A leucine with an arginine right beside it, grease next to positive charge on one helix, is the landmark of this site. The target is a low molecular weight phosphatase family protein from Sinomonas, and the binder is a 64-residue helical minibinder.

Target sequence: MDAAQPFNILVVCTGNVCRSPLAERWLQHRFDILAPGRTRVASAGTHALVGEPVAGPIAAIGLAEGVTFDGFAARQLEPQSIRAADLVLTAGREHLAEVLRAEPAALKRTFLIRELARILGDASFGAERRGVAEWRPGWKQAITRASAFRRAPSRDDEVTDPFRRGHAAYEAMASQLLPALDALQVYGERLV

Starting binder: MSEEEEVEEELKDVRNLKRYLYEIIKEIPGHKGDPEFKKEFKKLKKELVKEEKDLSKELKRLLR

The two are predicted to dock like this:
């Protein structure tokens, strides 16, 4: 019997203690509600604080969103993680660049988080086509189509680095990141 | 979707990817001193240029 392969998502930021762990656990939680067992979300840092837990303010934001970070430890981005991912999500242009430096072949499946969210939320993207109503093939089709909607990578699509910059920086980061993650969930609802 | 429309979309995709690649390379520090990166980037660029050329020729054929 064929078990459906999970759709593999890798989220990348710098330290792997703020932006990418929050996105990892948020998406894992919400996608498990939509399509149980059909997604595996992981995260890594381009210059990771290897072995460290998430930053304290991230744990608090996560709790408010219904997610926890039990067992989380920061890890360094490795090329094999990029190769194993069906989708790579990046917090900023520098992370996108580092992914492509390591694996140029990932170009068509690597996006800024907010870039992909904006594309998936655009009325012209979602208006016409009855896509594949299966989780993995539907996501793969969406990603292929989304690459046609891409423009140059934009500073406006970055998620700010809040690390060691106080309450206001974490709030700014959350205000950029969480709505983008919600847009991915909203799109995923169309695949179930 | 017509055959023409499919080729036009693929051509648009390849052009967007080329543009994306050229913009993001500017953000990769130290790439000029990395010979393995240069090799892989050159290969990717060459593949995209060839794909664009092939699609352009196909589109011209379909429009006649």
């Amino acid at each position: 019997m064929d078990a459906a392969q999970p759709f593999n998502i890798l989220v990348v930021c710098t330290g792997n203690v703020c932006r990418s762990p929050l996105a990892e656990r948020w998406l894992q939680h919400r996608f498990d509600i939509l399509a149980p067992g059909r997604t595996r979300v992981a995260s890594a840092g381009t210059h990771a604080l290897v072995g460290e837990p998430v930053a304290g303010p991230i744990a608090a934001i996560g709790l408010a969103e219904g997610v926890t970070f039990d067992g989380f430890a920061a890890r360094q981005l490795e090329p094999q993680s990029i190769r194993a991912a069906d989708l790579v999500l990046t917090a900023g242009r520098e992370h996108l660049a580092e992914v492509l430096r390591a694996e140029p072949a990932a170009l068509k499946r690597t996006f800024l988080i907010r870039e992909l969210a904006r594309i998936l939320g655009d009325a012209s993207f979602g208006a016409e086509r009855r896509g594949v109503a299966e989780w993995r093939p539907g996501w793969k089709q969406a990603i292929t189509r989304a690459s046609a909607f891409r423009r140059a990578p934009s500073r406006d699509d970055e998620v700010t680095d809040p690390f060691r910059r106080g309450h206001a920086a974490y709030e700014a980061m959350a205000s950029q990141l969480l709505p983008a993650l919600d847009a991915l969930q909203v799109y995923g609802e169309r695949l179930v | 979707m017509s055959e023409e429309e499919e080729v036009e979309e693929e051509l648009k995709d390849v052009r967007n990817l080329k543009r994306y690649l050229y913009e993001i390379i500017k953000e990769i520090p130290g790439h000029k001193g990395d010979p393995e990166f240069k090799k892989e980037f050159k290969k990717l660029k060459k593949e995209l240029v060839k794909e664009e050329k092939d699609l352009s020729k196909e589109l011209k054929r379909l429009l006649r």

Every structure and every effect on binding here is predicted by computer, not measured. Each design is built on, and compared with, the best one so far, which I'll call the incumbent.

The first design makes I28->P in a binder loop and L48->H in helix 3. The starting binder has no reliable placement on the target, so its residues have no known partners. Predicted binding deteriorates versus the incumbent. The variant is unplaced too, leaving no contacts to explain why.

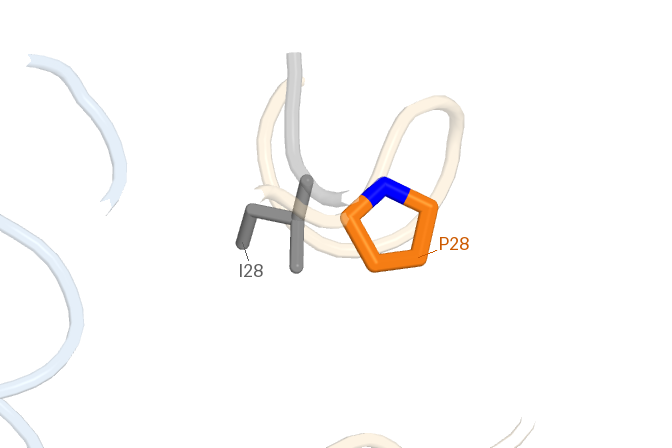
I28->P, with no target residue near enough to draw; in close-ups the old side chain is gray, the new one orange and the target blue. Only one of the repeated predictions is pictured each time, with dashes for its possible hydrogen bonds; some don't hold up in repeat predictions, and the text doesn't count them.

Next come Y20->E and I24->L in helix 1, with I28->W in the loop. The predicted effect is unfavorable. There is still no dependable docking, and the mutations can't be judged separately.

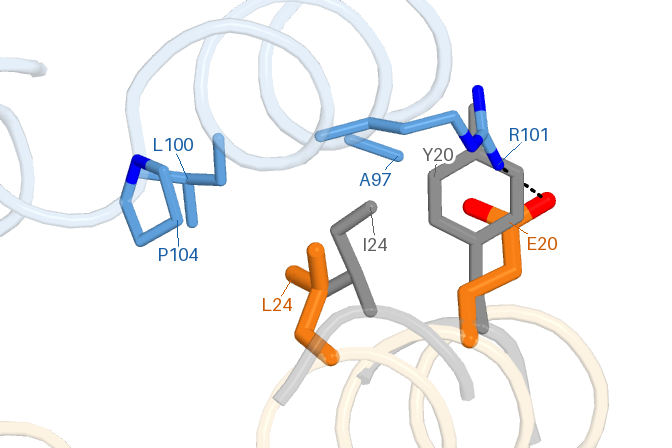
Y20->E and I24->L with target A97, L100, R101 and P104.

R19->E reverses a charge in helix 1, while G30->S adds a small side chain in helix 2. The pair seems to do nothing for predicted binding. The binder remains unplaced, and the start stays the incumbent.

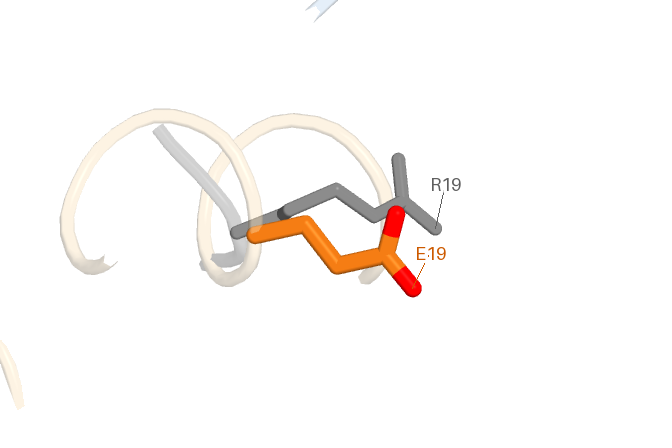
R19->E, with no target residue within drawing range.

L17->S, Y20->R and L21->I all sit in helix 1. Together they weaken predicted affinity. Giving up hydrophobic surface at 17 and 20 could matter, but without a credible complex that is a guess.

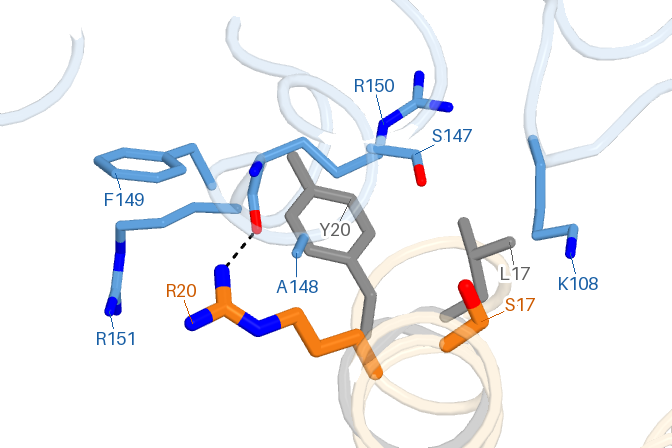
Y20->R and L17->S with target K108 and S147 through R151.

Another design combines Y20->D and E23->K in helix 1 with P29->Y in helix 2. The computed outcome is negative, again with no settled placement. Every design replacing Y20 with a charge has now lost, though always alongside other mutations.

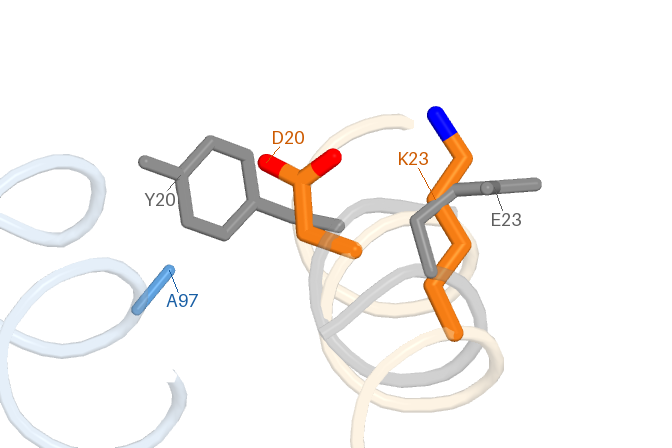
Y20->D and E23->K with target A97.

L17->F and I28->L keep both positions hydrophobic but change their shapes. Predicted binding deteriorates versus the incumbent. No trustworthy interface appears to tell us which shape is responsible.

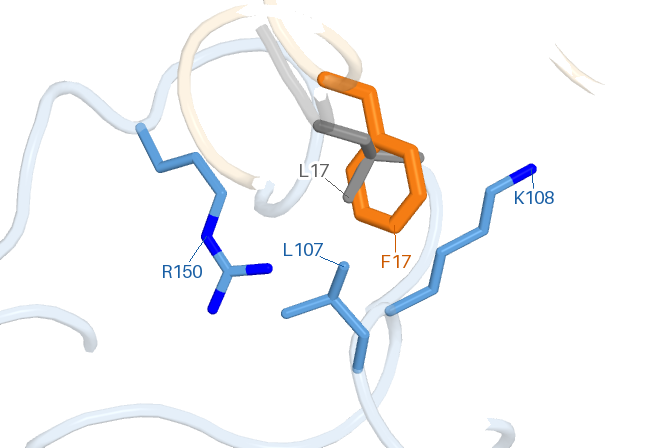
L17->F with target L107, K108 and R150.

D34->W puts a large aromatic in a binder loop, and L48->I moves a branch point in helix 3. The predicted effect is unfavorable. Docking stays uncertain, so the cause is unknown and the starting sequence stands.

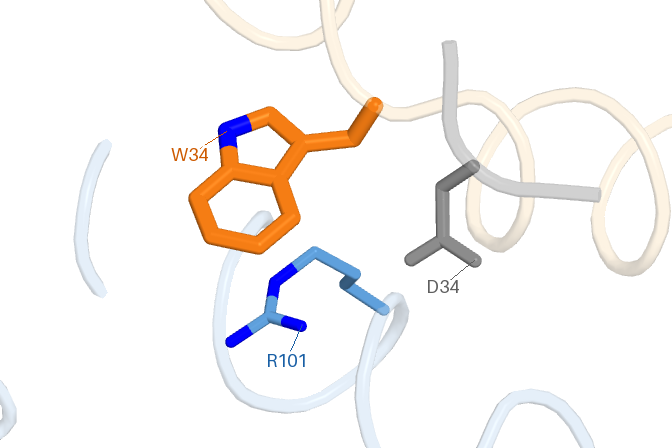
D34->W with target R101.

Now take L17->Q and L21->V in helix 1 with D34->V in the loop, none of which has established partners beforehand. The combination seems to help predicted binding and becomes the incumbent. The binder now has a defined position: Q17 rests against target L107 and K108 and hydrogen bonds to S147, including its backbone, and to R150. V21 meets target L107, while V34 has no consistent partner. Polar anchoring beside a small hydrophobic contact may be what settles helix 1, but no mutation is isolated.

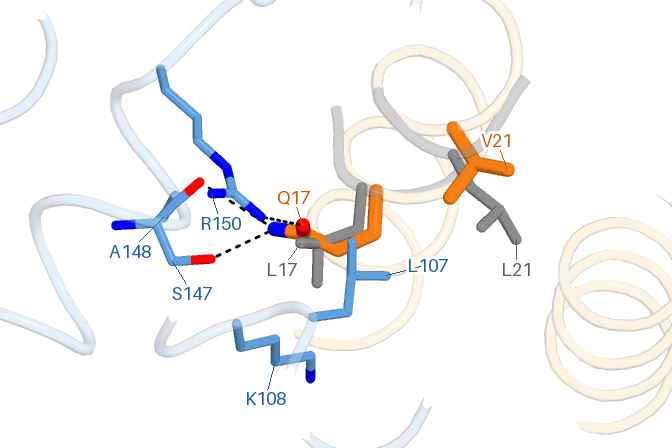
L17->Q and L21->V with target L107, K108, S147, A148 and R150.

I28->F enlarges a loop residue that only grazes target A97, and H31->L replaces a helix 2 residue with no lasting contact. Predicted affinity improves by a large margin, and both are carried forward. F28 lies against target R93, L96, A97 and P153, and L31 against L100 and R101, the landmark pair. The likely gain is burial of a nonpolar patch, to which arginines can contribute their aliphatic stems.

The whole binder also shifts. Its E9 gains a salt bridge to target R129, D13 leaves K108 and meets A148, and Q17 settles against S147, while N16 loses its hydrogen bonds to the S147 and R150 backbone. The credit therefore belongs to both mutations and the new placement together.

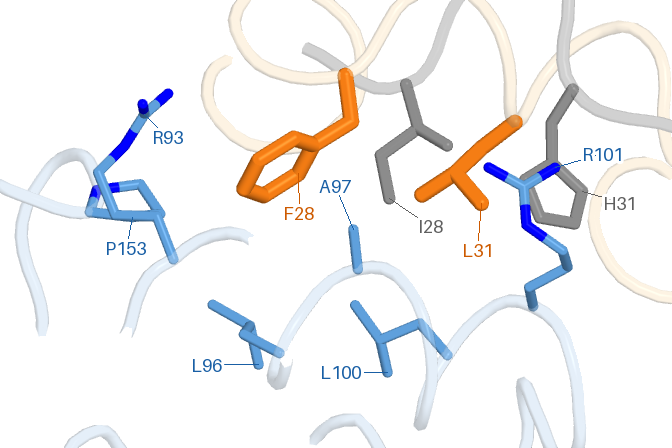
I28->F and H31->L with target R93, L96, A97, L100, R101 and P153.

I24->W changes a helix 1 residue touching target L100 and P153, and E40->V changes a helix 3 residue touching P104 and A105. The computed outcome is strongly negative, and the binder loses its defined position. Tryptophan may be too bulky for the space isoleucine fills, though valine, a poorer helix former than glutamate, could share the blame.

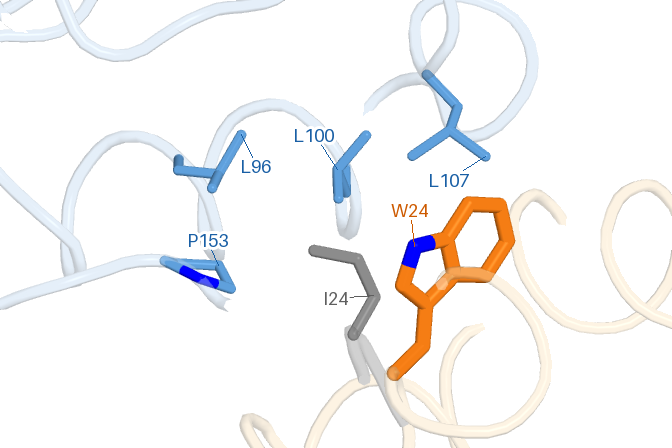
I24->W with target L96, L100, L107 and P153.

Q17->D, I24->Q and E27->D run along helix 1. In the incumbent, Q17 hydrogen bonds to target S147 and R150, I24 covers L100 and P153, and E27 touches P153 and forms a salt bridge with R93. Predicted binding deteriorates sharply, and no reliable complex survives. Plausibly the aspartates are too short to reach their partners, and glutamine puts a polar group on a greasy patch.

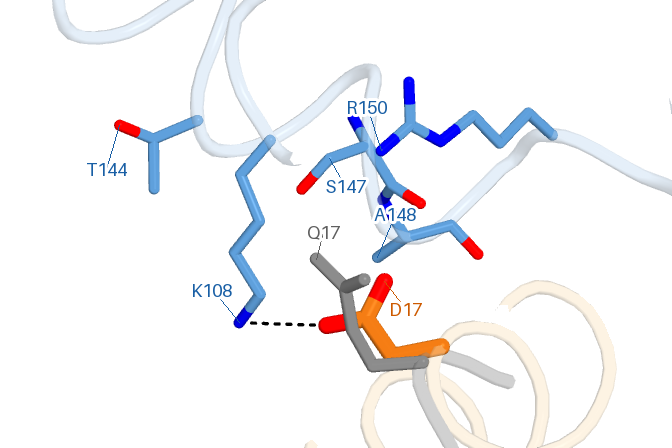
Q17->D with target K108, T144, S147, A148 and R150.

E9->D shortens the helix 1 acid paired with target R129, and R64->S changes the binder's C-terminal residue, which has no regular partner. The predicted effect is neutral, so the incumbent stays. D9 loses the salt bridge and sits near the like charge of target E128. That this costs so little suggests the bridge is dispensable.

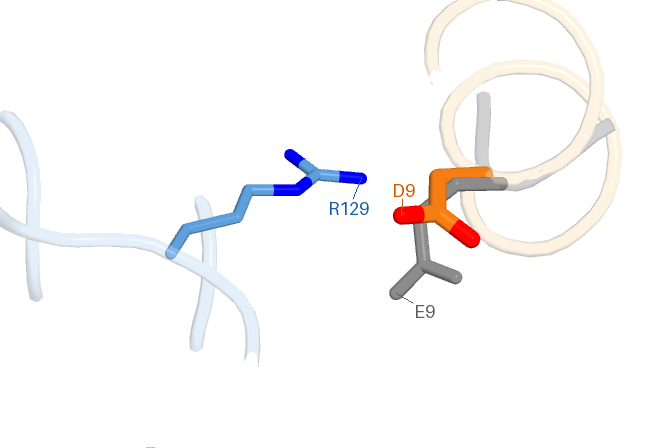
E9->D with target R129.

F28->N replaces the ring lying on target R93, L96, A97 and P153, and F41->D replaces a helix 3 residue with no persistent target contact. This seems to hurt predicted binding badly, and the docking becomes unreliable. Asparagine probably cannot cover the patch as the ring does, and a charge at 41 may disturb the binder's own packing.

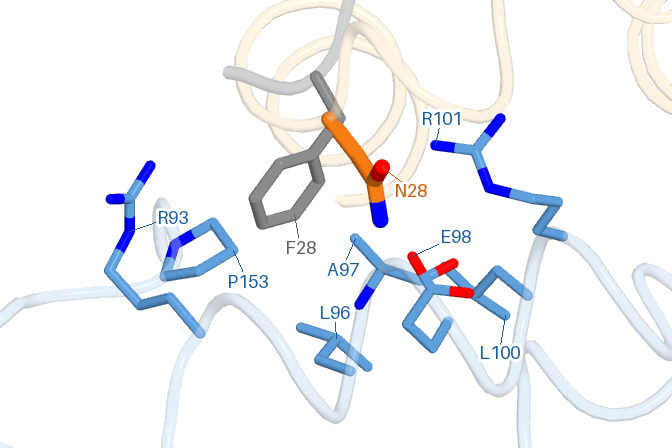
F28->N with target R93, L96, A97, L100 and P153.

Y20->M swaps out a ring touching target L107, R150 and R151, while E40->F adds a ring at the position facing P104 and A105. Predicted affinity weakens greatly, although the binder stays docked. M20 keeps L107 and R150 but loses R151, and F40 adds L107 to its contacts. Binder Q17 trades S147 for a hydrogen bond to K108, and F37 meets L100 as I24 leaves it. Tyrosine's flat face may suit the arginines better than methionine does, or F40 may be nudging helix 1 out of place.

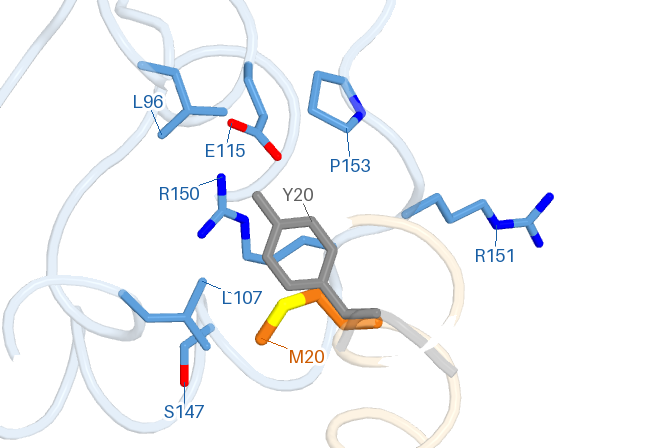
Y20->M with target L107, R150, R151 and P153.

L31->H restores the original histidine where leucine covers target L100 and R101, and L44->N changes a helix 3 residue that just brushes L107 and K108. The computed outcome is strongly negative, with no dependable placement left. F28 is still present, so it isn't sufficient here. Leucine probably suits the patch at 31 better, but N44 could also be weakening the binder's fold.

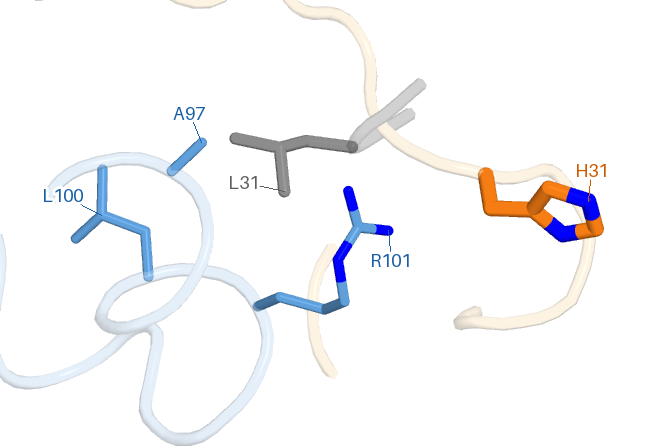
L31->H with target A97, L100 and R101.

Q17->E charges the residue hydrogen bonded to target S147 and R150. It comes with E23->K, at a position touching A152, and L44->A, at the edge of L107 and K108. Predicted binding deteriorates versus the incumbent. E17 keeps a hydrogen bond to S147, touches K108 and forms a salt bridge with R150, and K23 still meets A152. However, A44 loses contact, binder Y20 leaves L107, and the E9 bridge disappears. The new ion pair apparently doesn't make up for looser packing and a lysine added near a basic surface.

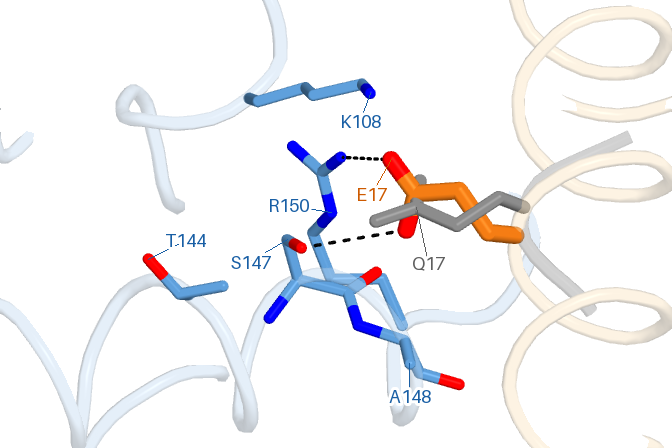
Q17->E with target K108, T144, S147, A148 and R150.

D13->V removes an acid that pairs with target R129 and touches A148, and Q17->L gives up the hydrogen bonds to S147 and R150 to restore the starting leucine. The predicted effect is favorable, and this becomes the incumbent. V13 sits on target T144 and A148, and L17 on K108 and S147. Binder N16 now touches A148 and regains its hydrogen bonds to the S147 and R150 backbone. Nonpolar side chains probably seat this stretch of helix more snugly while N16 takes over the polar work, so glutamine at 17 is not essential in this background.

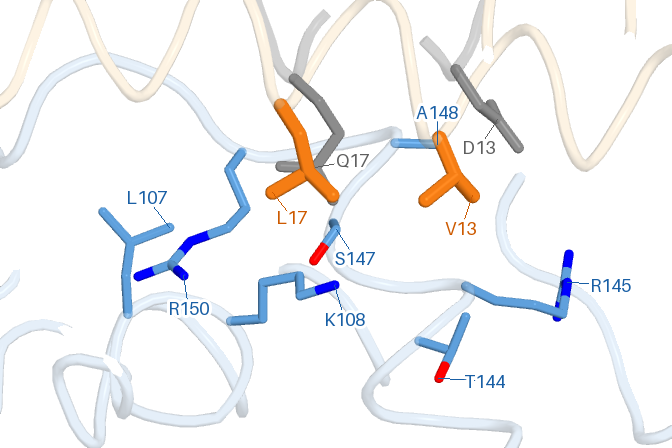
Q17->L and D13->V with target K108, T144, S147, A148 and R150.

That design is the best overall, with a confidently modelled interface and predicted binding far better than the start. Its net mutations are D13->V, L21->V, I28->F, H31->L and D34->V.

Final binder: MSEEEEVEEELKVVRNLKRYVYEIIKEFPGLKGVPEFKKEFKKLKKELVKEEKDLSKELKRLLR

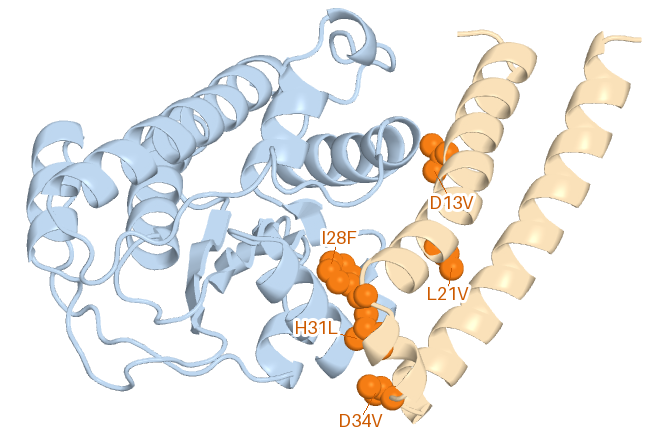
The final complex, target pale blue and binder pale orange, with side chains that differ from the start as orange spheres.

For this target, the predictions favor hydrophobic coverage with a few polar anchors. Binder F28 supplies an aromatic for target R93, L96, A97 and P153, I24 a medium aliphatic for L100 and P153, and L31 and V34 nonpolar contact with R101. Y20 lies across target L107, R150, R151 and P153 and hydrogen bonds to R150. Aliphatic V13 and L17 flank N16, whose amide engages the backbone of target S147, A148 and R150. From helix 3, E36, F37, E40 and F41 gather around target P104. E27 provides a long acid for R93, while E9's bridge to R129 looks optional.

Bearing in mind that every design changed several residues, the predictions argue against polar replacements at 24, 28, 31, 41 and 44, tryptophan at 24, losing the tyrosine at 20, and valine or phenylalanine at 40. Nor do they reward adding acids just because the site is rich in arginine: both designs with an acid at 17 fare worse, and the best one drops the acid at 13.